Researcher: The target is a CheC-like protein domain-containing protein: MTTEEIKDKRKEKWLEVIFMIEALGIEKDVVKNALETHIQKLESLKSVLVYEKKFGDIEKVENPMKGVKEAYSQVVEVKLFAKDMFTLVNIVLVYGPSAVEILGPDRKEIALDEVQNLANLLAGVVHQFAAAGAGGIIISPERK

The starting nanobody, numbered sequentially along its chain, is: EVQLVESGGGLVQAGGSLRLSCVASGITISDHLTAWYRQPPGNERDWVATIYRSLTLYADSVKGRFTVSRDNAKNTLYLQMNSLEPEDTATYYCWDFQEDIWGQGTLVTVSS

Here is the predicted structure of the unmutated complex.
């Protein structure tokens, strides 16, 4: 992606964001390949323009979960433009970043109907957790 | 080539029901975030419902009346519309997020 293309997206008021995306697995090569494949799929989206990727070192993680003594983790920092707020929410749902930083624009007008739809998306996500057992679900780790 | 084809629209009286279908080709719909939108006459497209894996999300105006679902074996997205009102009159489109592709739309007219 050229410097001129980046300037164009800023003029078009696309959301400029940084994603931190983490992969975890029991083998180094599997982690590396899975993370690379994950980012390639993100890059293929027409409503997203990735302009920078920084893969971190693969790190050993001890006792990452019950029954697993060691695993490997890799993080990638991805800088991208998302066309609009719905696109940003959708890539968060599909690609699961561990952290999101919005670089710009500093101000963006959002129509009331867009705000209403985003609020309903958020409420729906919360409702899905409630339907899965909020308020009454007891998850017991003693049941193996 | 990726294509989405909607069907099932028509004329229905207020209080009635319709089921819309969207047949996908060129993608495996179970792996994608897909949605229904509608465009009332003379207005912009409005989001109606989204489905991604087990997650289903609805606009406030249709919650409790509309249900989005899919049949993975038929690679088809559905919108069940119950208790239809005249304000539901619109052209309904299915949309695939990953490919950013729309169907041609199917017209729903709800009469008083």
């Amino acid at each position: 992606m050229t410097t001129e293309e980046i300037k164009d997206k800023r003029k078009e008021k696309w959301l400029e964001v940084i994603f931190m995306i983490e992969a975890l697995g029991i083998e180094k090569d599997v982690v590396k390949n899975a993370l690379e494949t994950h980012i390639q799929k993100l890059e293929s989206l027409k409503s997203v323009l990735v302009y920078e990727k920084k893969f971190g070192d693969i790190e050993k993680v001890e006792n990452p979960m019950k029954g697993v003594k060691e695993a490997y983790s890799q993080v990638v920092e991805v800088k991208l433009f998302a066309k609009d707020m719905f696109t940003l929410v959708n890539i968060v749902l599909v690609y699961g970043p561990s952290a999101v930083e919005i670089l710009g624009p500093d101000r963006k007008e959002i129509a009331l109907d867009e705000v209403q739809n985003l609020a309903n998306l958020l409420a729906g996500v919360v409702h899905q957790f409630a339907a899965a057992g909020a308020g009454g679900i007891i998850i017991s780790p003693e049941r193996k | 080539e990726v294509q989405l084809v909607e069907s099932g629209g028509g004329l229905v009286q207020a209080g009635g029901s319709l089921r819309l279908s969207c047949v996908a080709s060129g993608i495996t719909i179970s792996d994608h975030l897909t949605a229904w939108y509608r465009q009332p006459p003379g207005n912009e497209r409005d989001w109606v419902a989204t489905i991604y894996r087990s997650l289903t999300l609805y606009a406030d105006s249709v919650k409790g009346r509309f249900t989005v679902s899919r049949d993975n074996a038929k690679n088809t997205l559905y919108l069940q519309m119950n208790s239809l009102e005249p304000e539901d009159t619109a052209t309904y489109y299915c949309w695939d997020f990953q490919e950013d592709i729309w169907g041609q739309g199917t017209l729903v007219t709800v009469s008083s």

Modeller: Every structure and binding outcome here is a computed prediction, not a measurement.

Researcher: How does F97L, in CDR3, alter the way the binder recognises the target?

Modeller: The starting design has no reliable pose, so F97's contacts are unknown. Predicted recognition improves greatly, and this variant becomes the parent. L97 rests against target N90 and I91, where a smaller aliphatic side chain probably fits more easily than a ring.

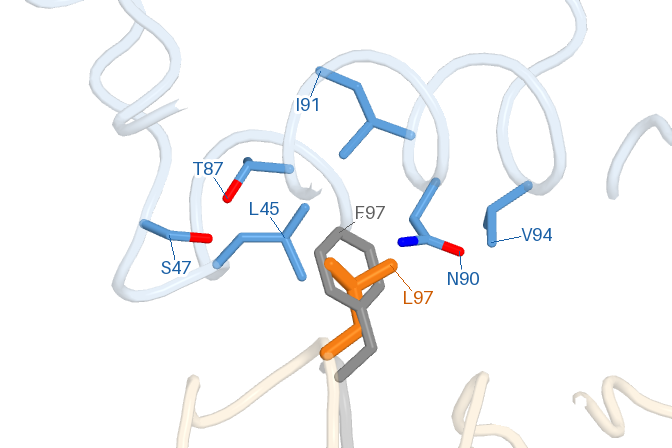
F97L near target N90, I91 and V94, with the old side chain gray, the new one orange and target residues blue. In every panel, a dashed line is a polar contact in that particular model; some don't hold up in repeat predictions, and the text doesn't count them.

Researcher: Is L57T, in CDR2, a gain, a loss or neutral?

Modeller: L57 lies against target V125 and Q128. The prediction is a large loss, with no dependable pose. Threonine probably brings a hydroxyl to a patch that prefers nonpolar contact.

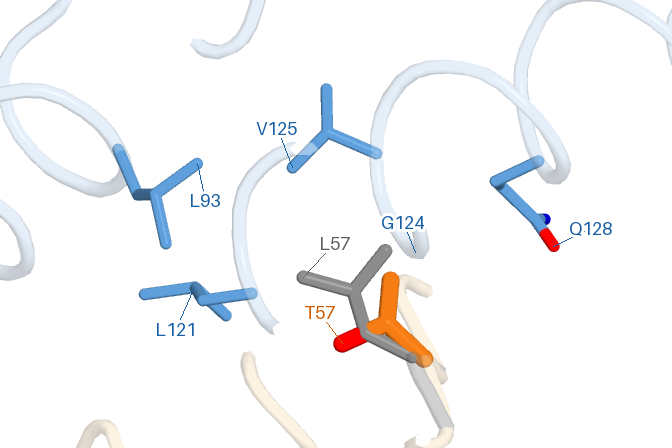
L57T laid onto the parent's pose, near target V125 and Q128.

Researcher: Does L55Y, also in CDR2, make it bind better?

Modeller: L55 only grazes target Q128. No, predicted binding is far worse, and the placement becomes uncertain. That light contact hardly explains it, though the ring may be too bulky.

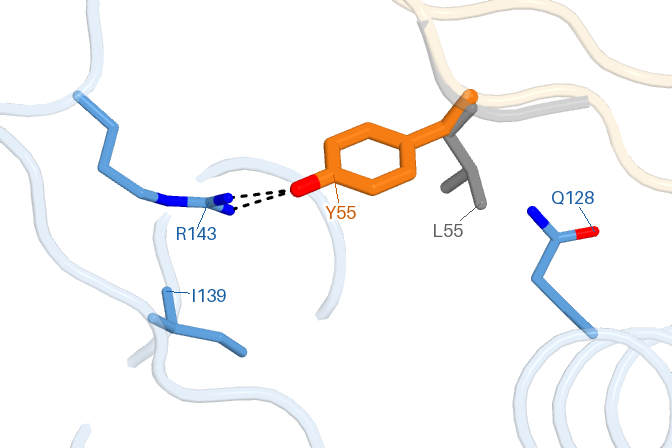
L55Y near target Q128, I139 and R143.

Researcher: Is L55I deleterious?

Modeller: It replaces the same leucine beside target Q128. Yes, strongly so in the prediction. I55 meets target F129 and binder L57 reaches target G124, but binder R45 and W47 lose backbone hydrogen bonds to target N117. Binder D46 also nears the like-charged target D113, while binder R53 leaves target K41. Branching close to the backbone may change how the nanobody sits.

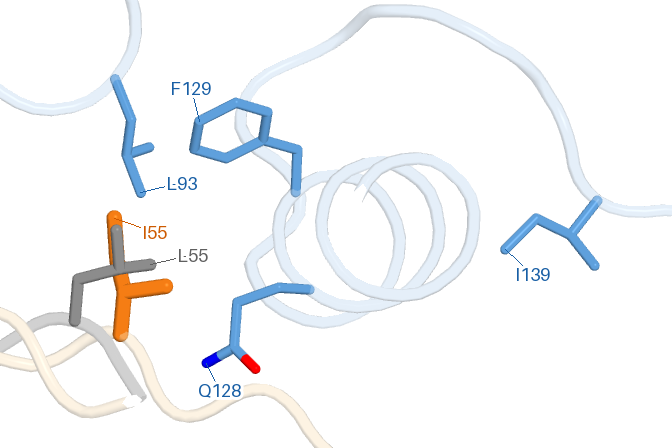
L55I near target L93, Q128 and F129.

Researcher: How does Y52W+D100E alter recognition?

Modeller: Y52, in CDR2, touches target V94; D100, in CDR3, touches target S47 and forms a salt bridge with target K83. Predicted recognition worsens. The pose shifts: W52 keeps V94 and hydrogen-bonds to the backbone of target L93, while E100 trades K83 for contacts and hydrogen bonds along target L45 to S47. Binder D31 also loses its salt bridge to target K41. The broken bridges may outweigh the additions, but neither swap can be blamed alone.

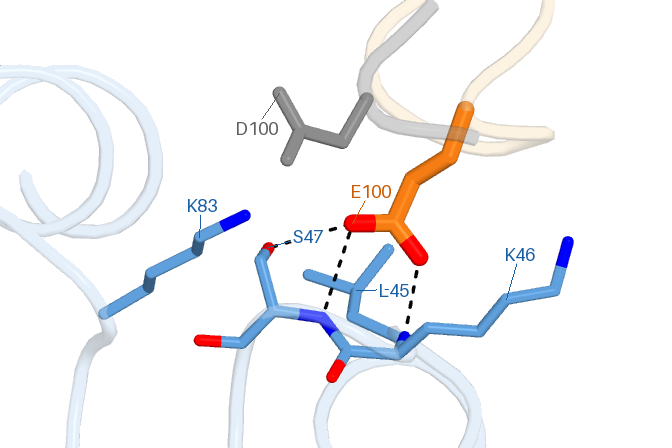
D100E near target L45, K46, S47 and K83.

Researcher: How would you label L97D: gain, loss or neutral?

Modeller: L97 sits against target N90 and I91. It is a large predicted loss, leaving no trustworthy pose. Burying a carboxylate beside isoleucine is probably costly.

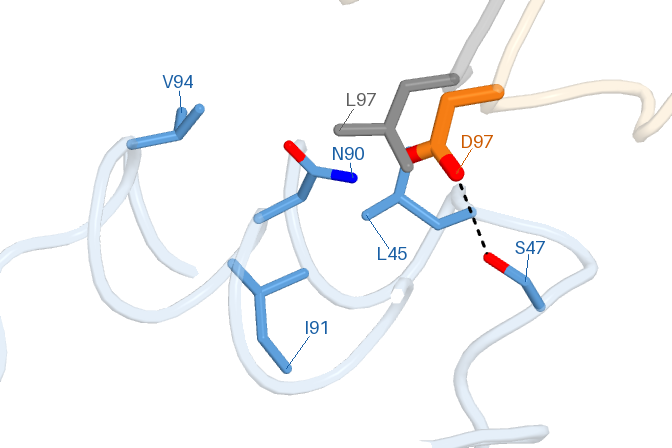
L97D near target L45, N90 and I91.

Researcher: Does T56Y, in CDR2, improve binding?

Modeller: T56 just brushes target Q128. No, predicted binding stays about the same, so the parent stands. Y56 is equally peripheral, which probably leaves room for its ring. Binder Q98 gains a hydrogen bond to the backbone of target S44, without evident benefit.

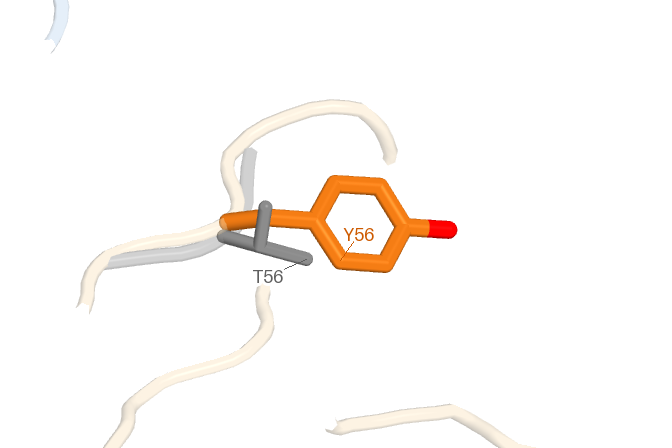
T56Y, with no target residue close enough to draw.

Researcher: Does Y58R, further along CDR2, harm binding?

Modeller: Y58 has only a glancing contact with target G124. No, it is predicted to be neutral and is not kept. R58 stays just as marginal, so its charge probably matters little. The same extra bond from binder Q98 to target S44 appears.

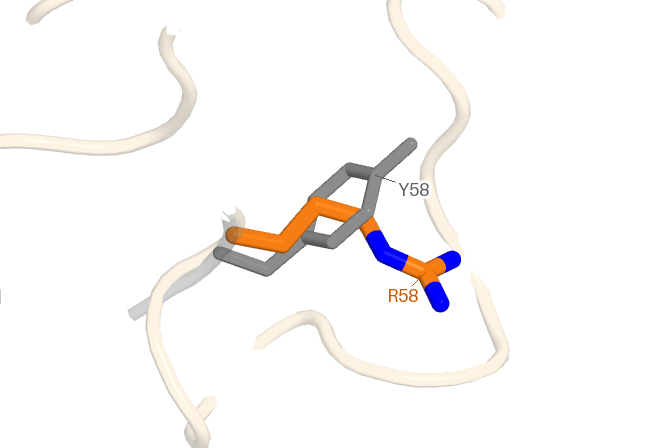
Y58R, with no target residue near enough to show.

Researcher: What does L55M do to recognition?

Modeller: The parent still has L55 at the edge of target Q128. Predicted recognition is essentially unchanged, and leucine stays. M55 lightly touches target L93 instead. Like leucine, methionine has no ring or branch at its first side-chain carbon, which may be why it is tolerated.

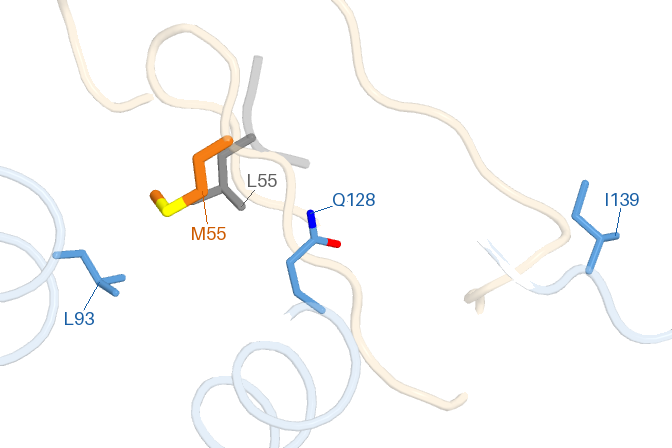
L55M near target L93, Q128 and I139.

Researcher: Gain, loss or neutral for E99D, in CDR3?

Modeller: E99 lies along target K46. The prediction is a heavy loss, without a settled pose. The charge is conserved, so glutamate's extra length may matter, either for reaching the lysine or for shaping the loop.

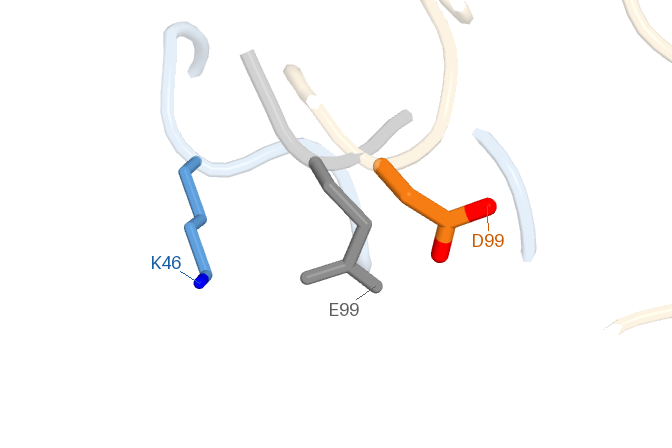
E99D near target K46.

Researcher: Does W95L+L97Y bind better?

Modeller: Both CDR3 residues touch target N90, and L97 also meets target I91. No, it is expected to bind far worse, and it cannot be placed reliably. Removing one ring and adding another may spoil the fit against this helix, but the pair doesn't separate their effects.

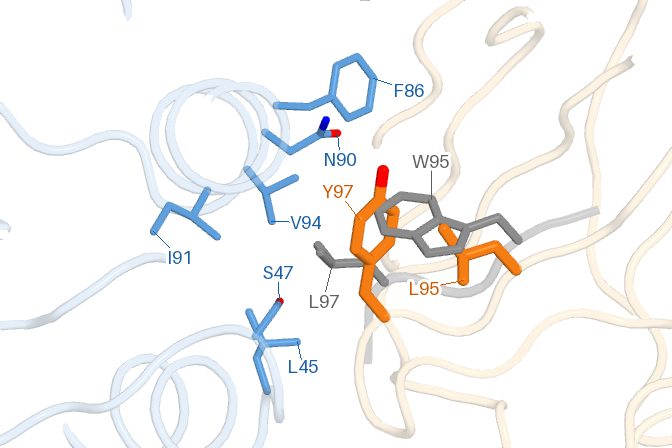
W95L+L97Y near target F86, N90 and I91.

Researcher: Is Q98M+E99Y, also in CDR3, deleterious?

Modeller: Q98 hydrogen-bonds to target S44, touches target L45 and pairs backbone to backbone with target K46, which E99 also contacts. Yes, the predicted damage is severe, with no credible pose. Losing a hydrogen-bonding side chain, the acid beside K46, or both could be responsible.

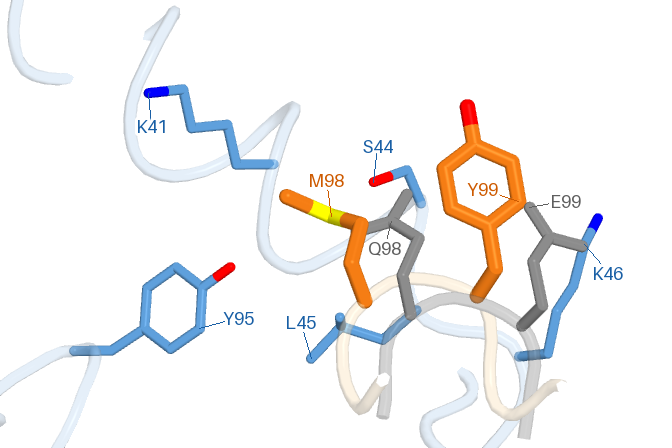
Q98M+E99Y near target S44, L45 and K46.

Researcher: How does D100K change recognition?

Modeller: D100 rests on target S47 and pairs with target K83. Predicted recognition worsens sharply, and no clear pose emerges. Reversing the charge probably turns attraction to K83 into repulsion.

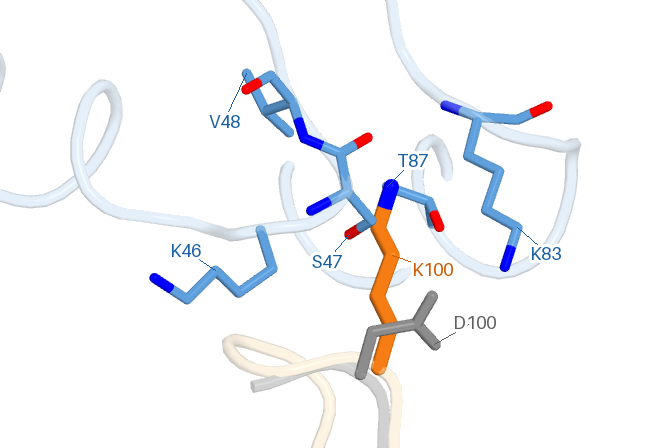
D100K laid onto the parent's pose, near target K46, S47 and K83.

Researcher: Which label fits Q98W: gain, loss or neutral?

Modeller: Q98 holds target S44, L45 and the K46 backbone. This is a predicted gain, and the variant becomes the parent. W98 preserves those interactions, spreads across target K41, S44 and V94, and hydrogen-bonds to the K41 backbone. Binder L57 now reaches target L93, binder L97 meets target L45, and binder D100 hydrogen-bonds to target S47. The indole probably helps by covering more surface while still donating a hydrogen bond.

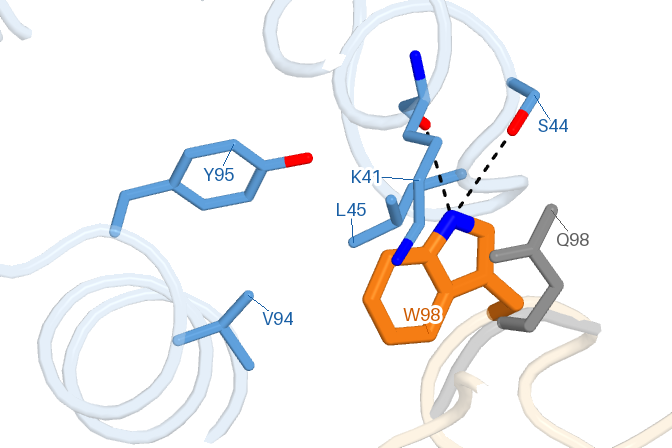
Q98W near target K41, S44, L45 and V94.

Researcher: Does T28N+L57P raise binding?

Modeller: T28, in CDR1, has no consistent target contact; L57 touches target L93, V125 and Q128. Yes, predicted binding goes up, and both swaps enter the parent. N28 still makes no lasting contact, while P57 settles against target G124 and V125. Binder L55 now engages target L93 and V125, and the backbone of binder S54 hydrogen-bonds to target Q128, though binder D60 loses its bond to target H127. Proline may stiffen CDR2 while staying nonpolar, unlike threonine, but neither swap is tested alone.

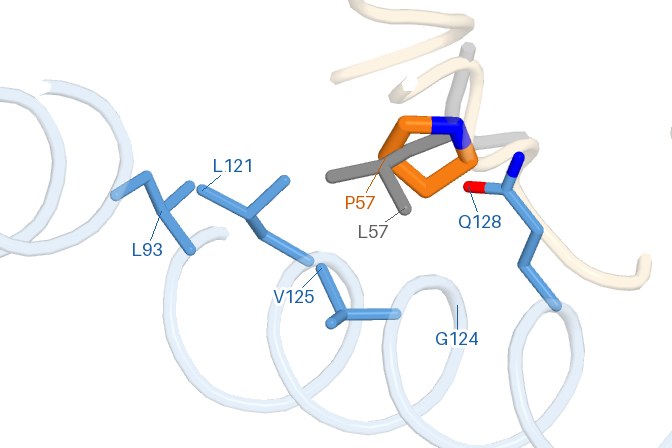
L57P near target G124, V125 and Q128.

Researcher: Is L97Y deleterious on this parent?

Modeller: L97 now nestles among target L45, N90 and I91. Yes, it is predicted to be highly deleterious, leaving the pose unresolved. Together with the starting phenylalanine, this suggests the site is too tight for an aromatic ring.

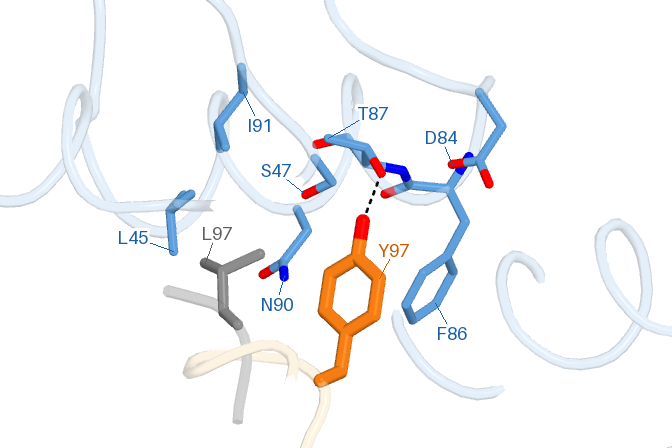
L97Y near target L45, N90 and I91.

Researcher: Which design is best overall?

Modeller: The one carrying T28N+L57P+F97L+Q98W, with a confidently modelled interface and far better predicted binding than the start: EVQLVESGGGLVQAGGSLRLSCVASGINISDHLTAWYRQPPGNERDWVATIYRSLTPYADSVKGRFTVSRDNAKNTLYLQMNSLEPEDTATYYCWDLWEDIWGQGTLVTVSS

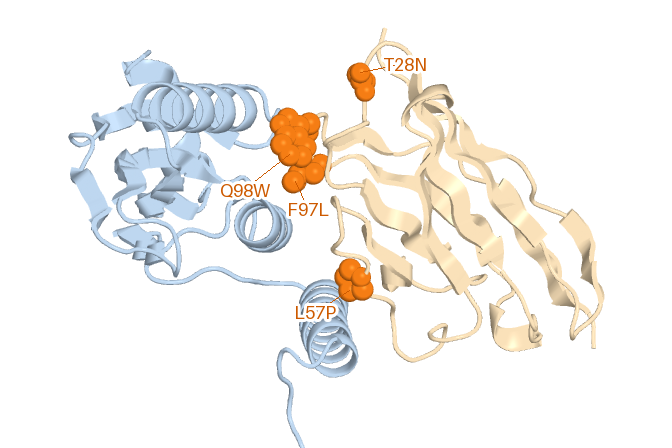
The whole final complex, with the target pale blue, the binder pale orange and the changed side chains as orange spheres.

Researcher: What does this target want from a binder?

Modeller: In CDR3, the predictions favor leucine at 97 against target L45, N90 and I91, and tryptophan at 98 spanning target K41 to K46 and V94. They favor keeping W95 against target F86 and N90, E99 beside target K46, and D100 paired with target K83.

In CDR2, they favor a nonpolar residue at 57 against target V125, with proline present in the best design, and leucine or methionine at 55. Positions 56 and 58 appear more forgiving. Worth preserving too are binder D31's salt bridge to target K41 and the backbone bonds from framework R45 and W47 to target N117, although no swap tests those positions directly.

They argue against an aromatic or acidic residue at 97, a shortened acid at 99, a positive charge at 100, threonine at 57, and tyrosine or isoleucine at 55.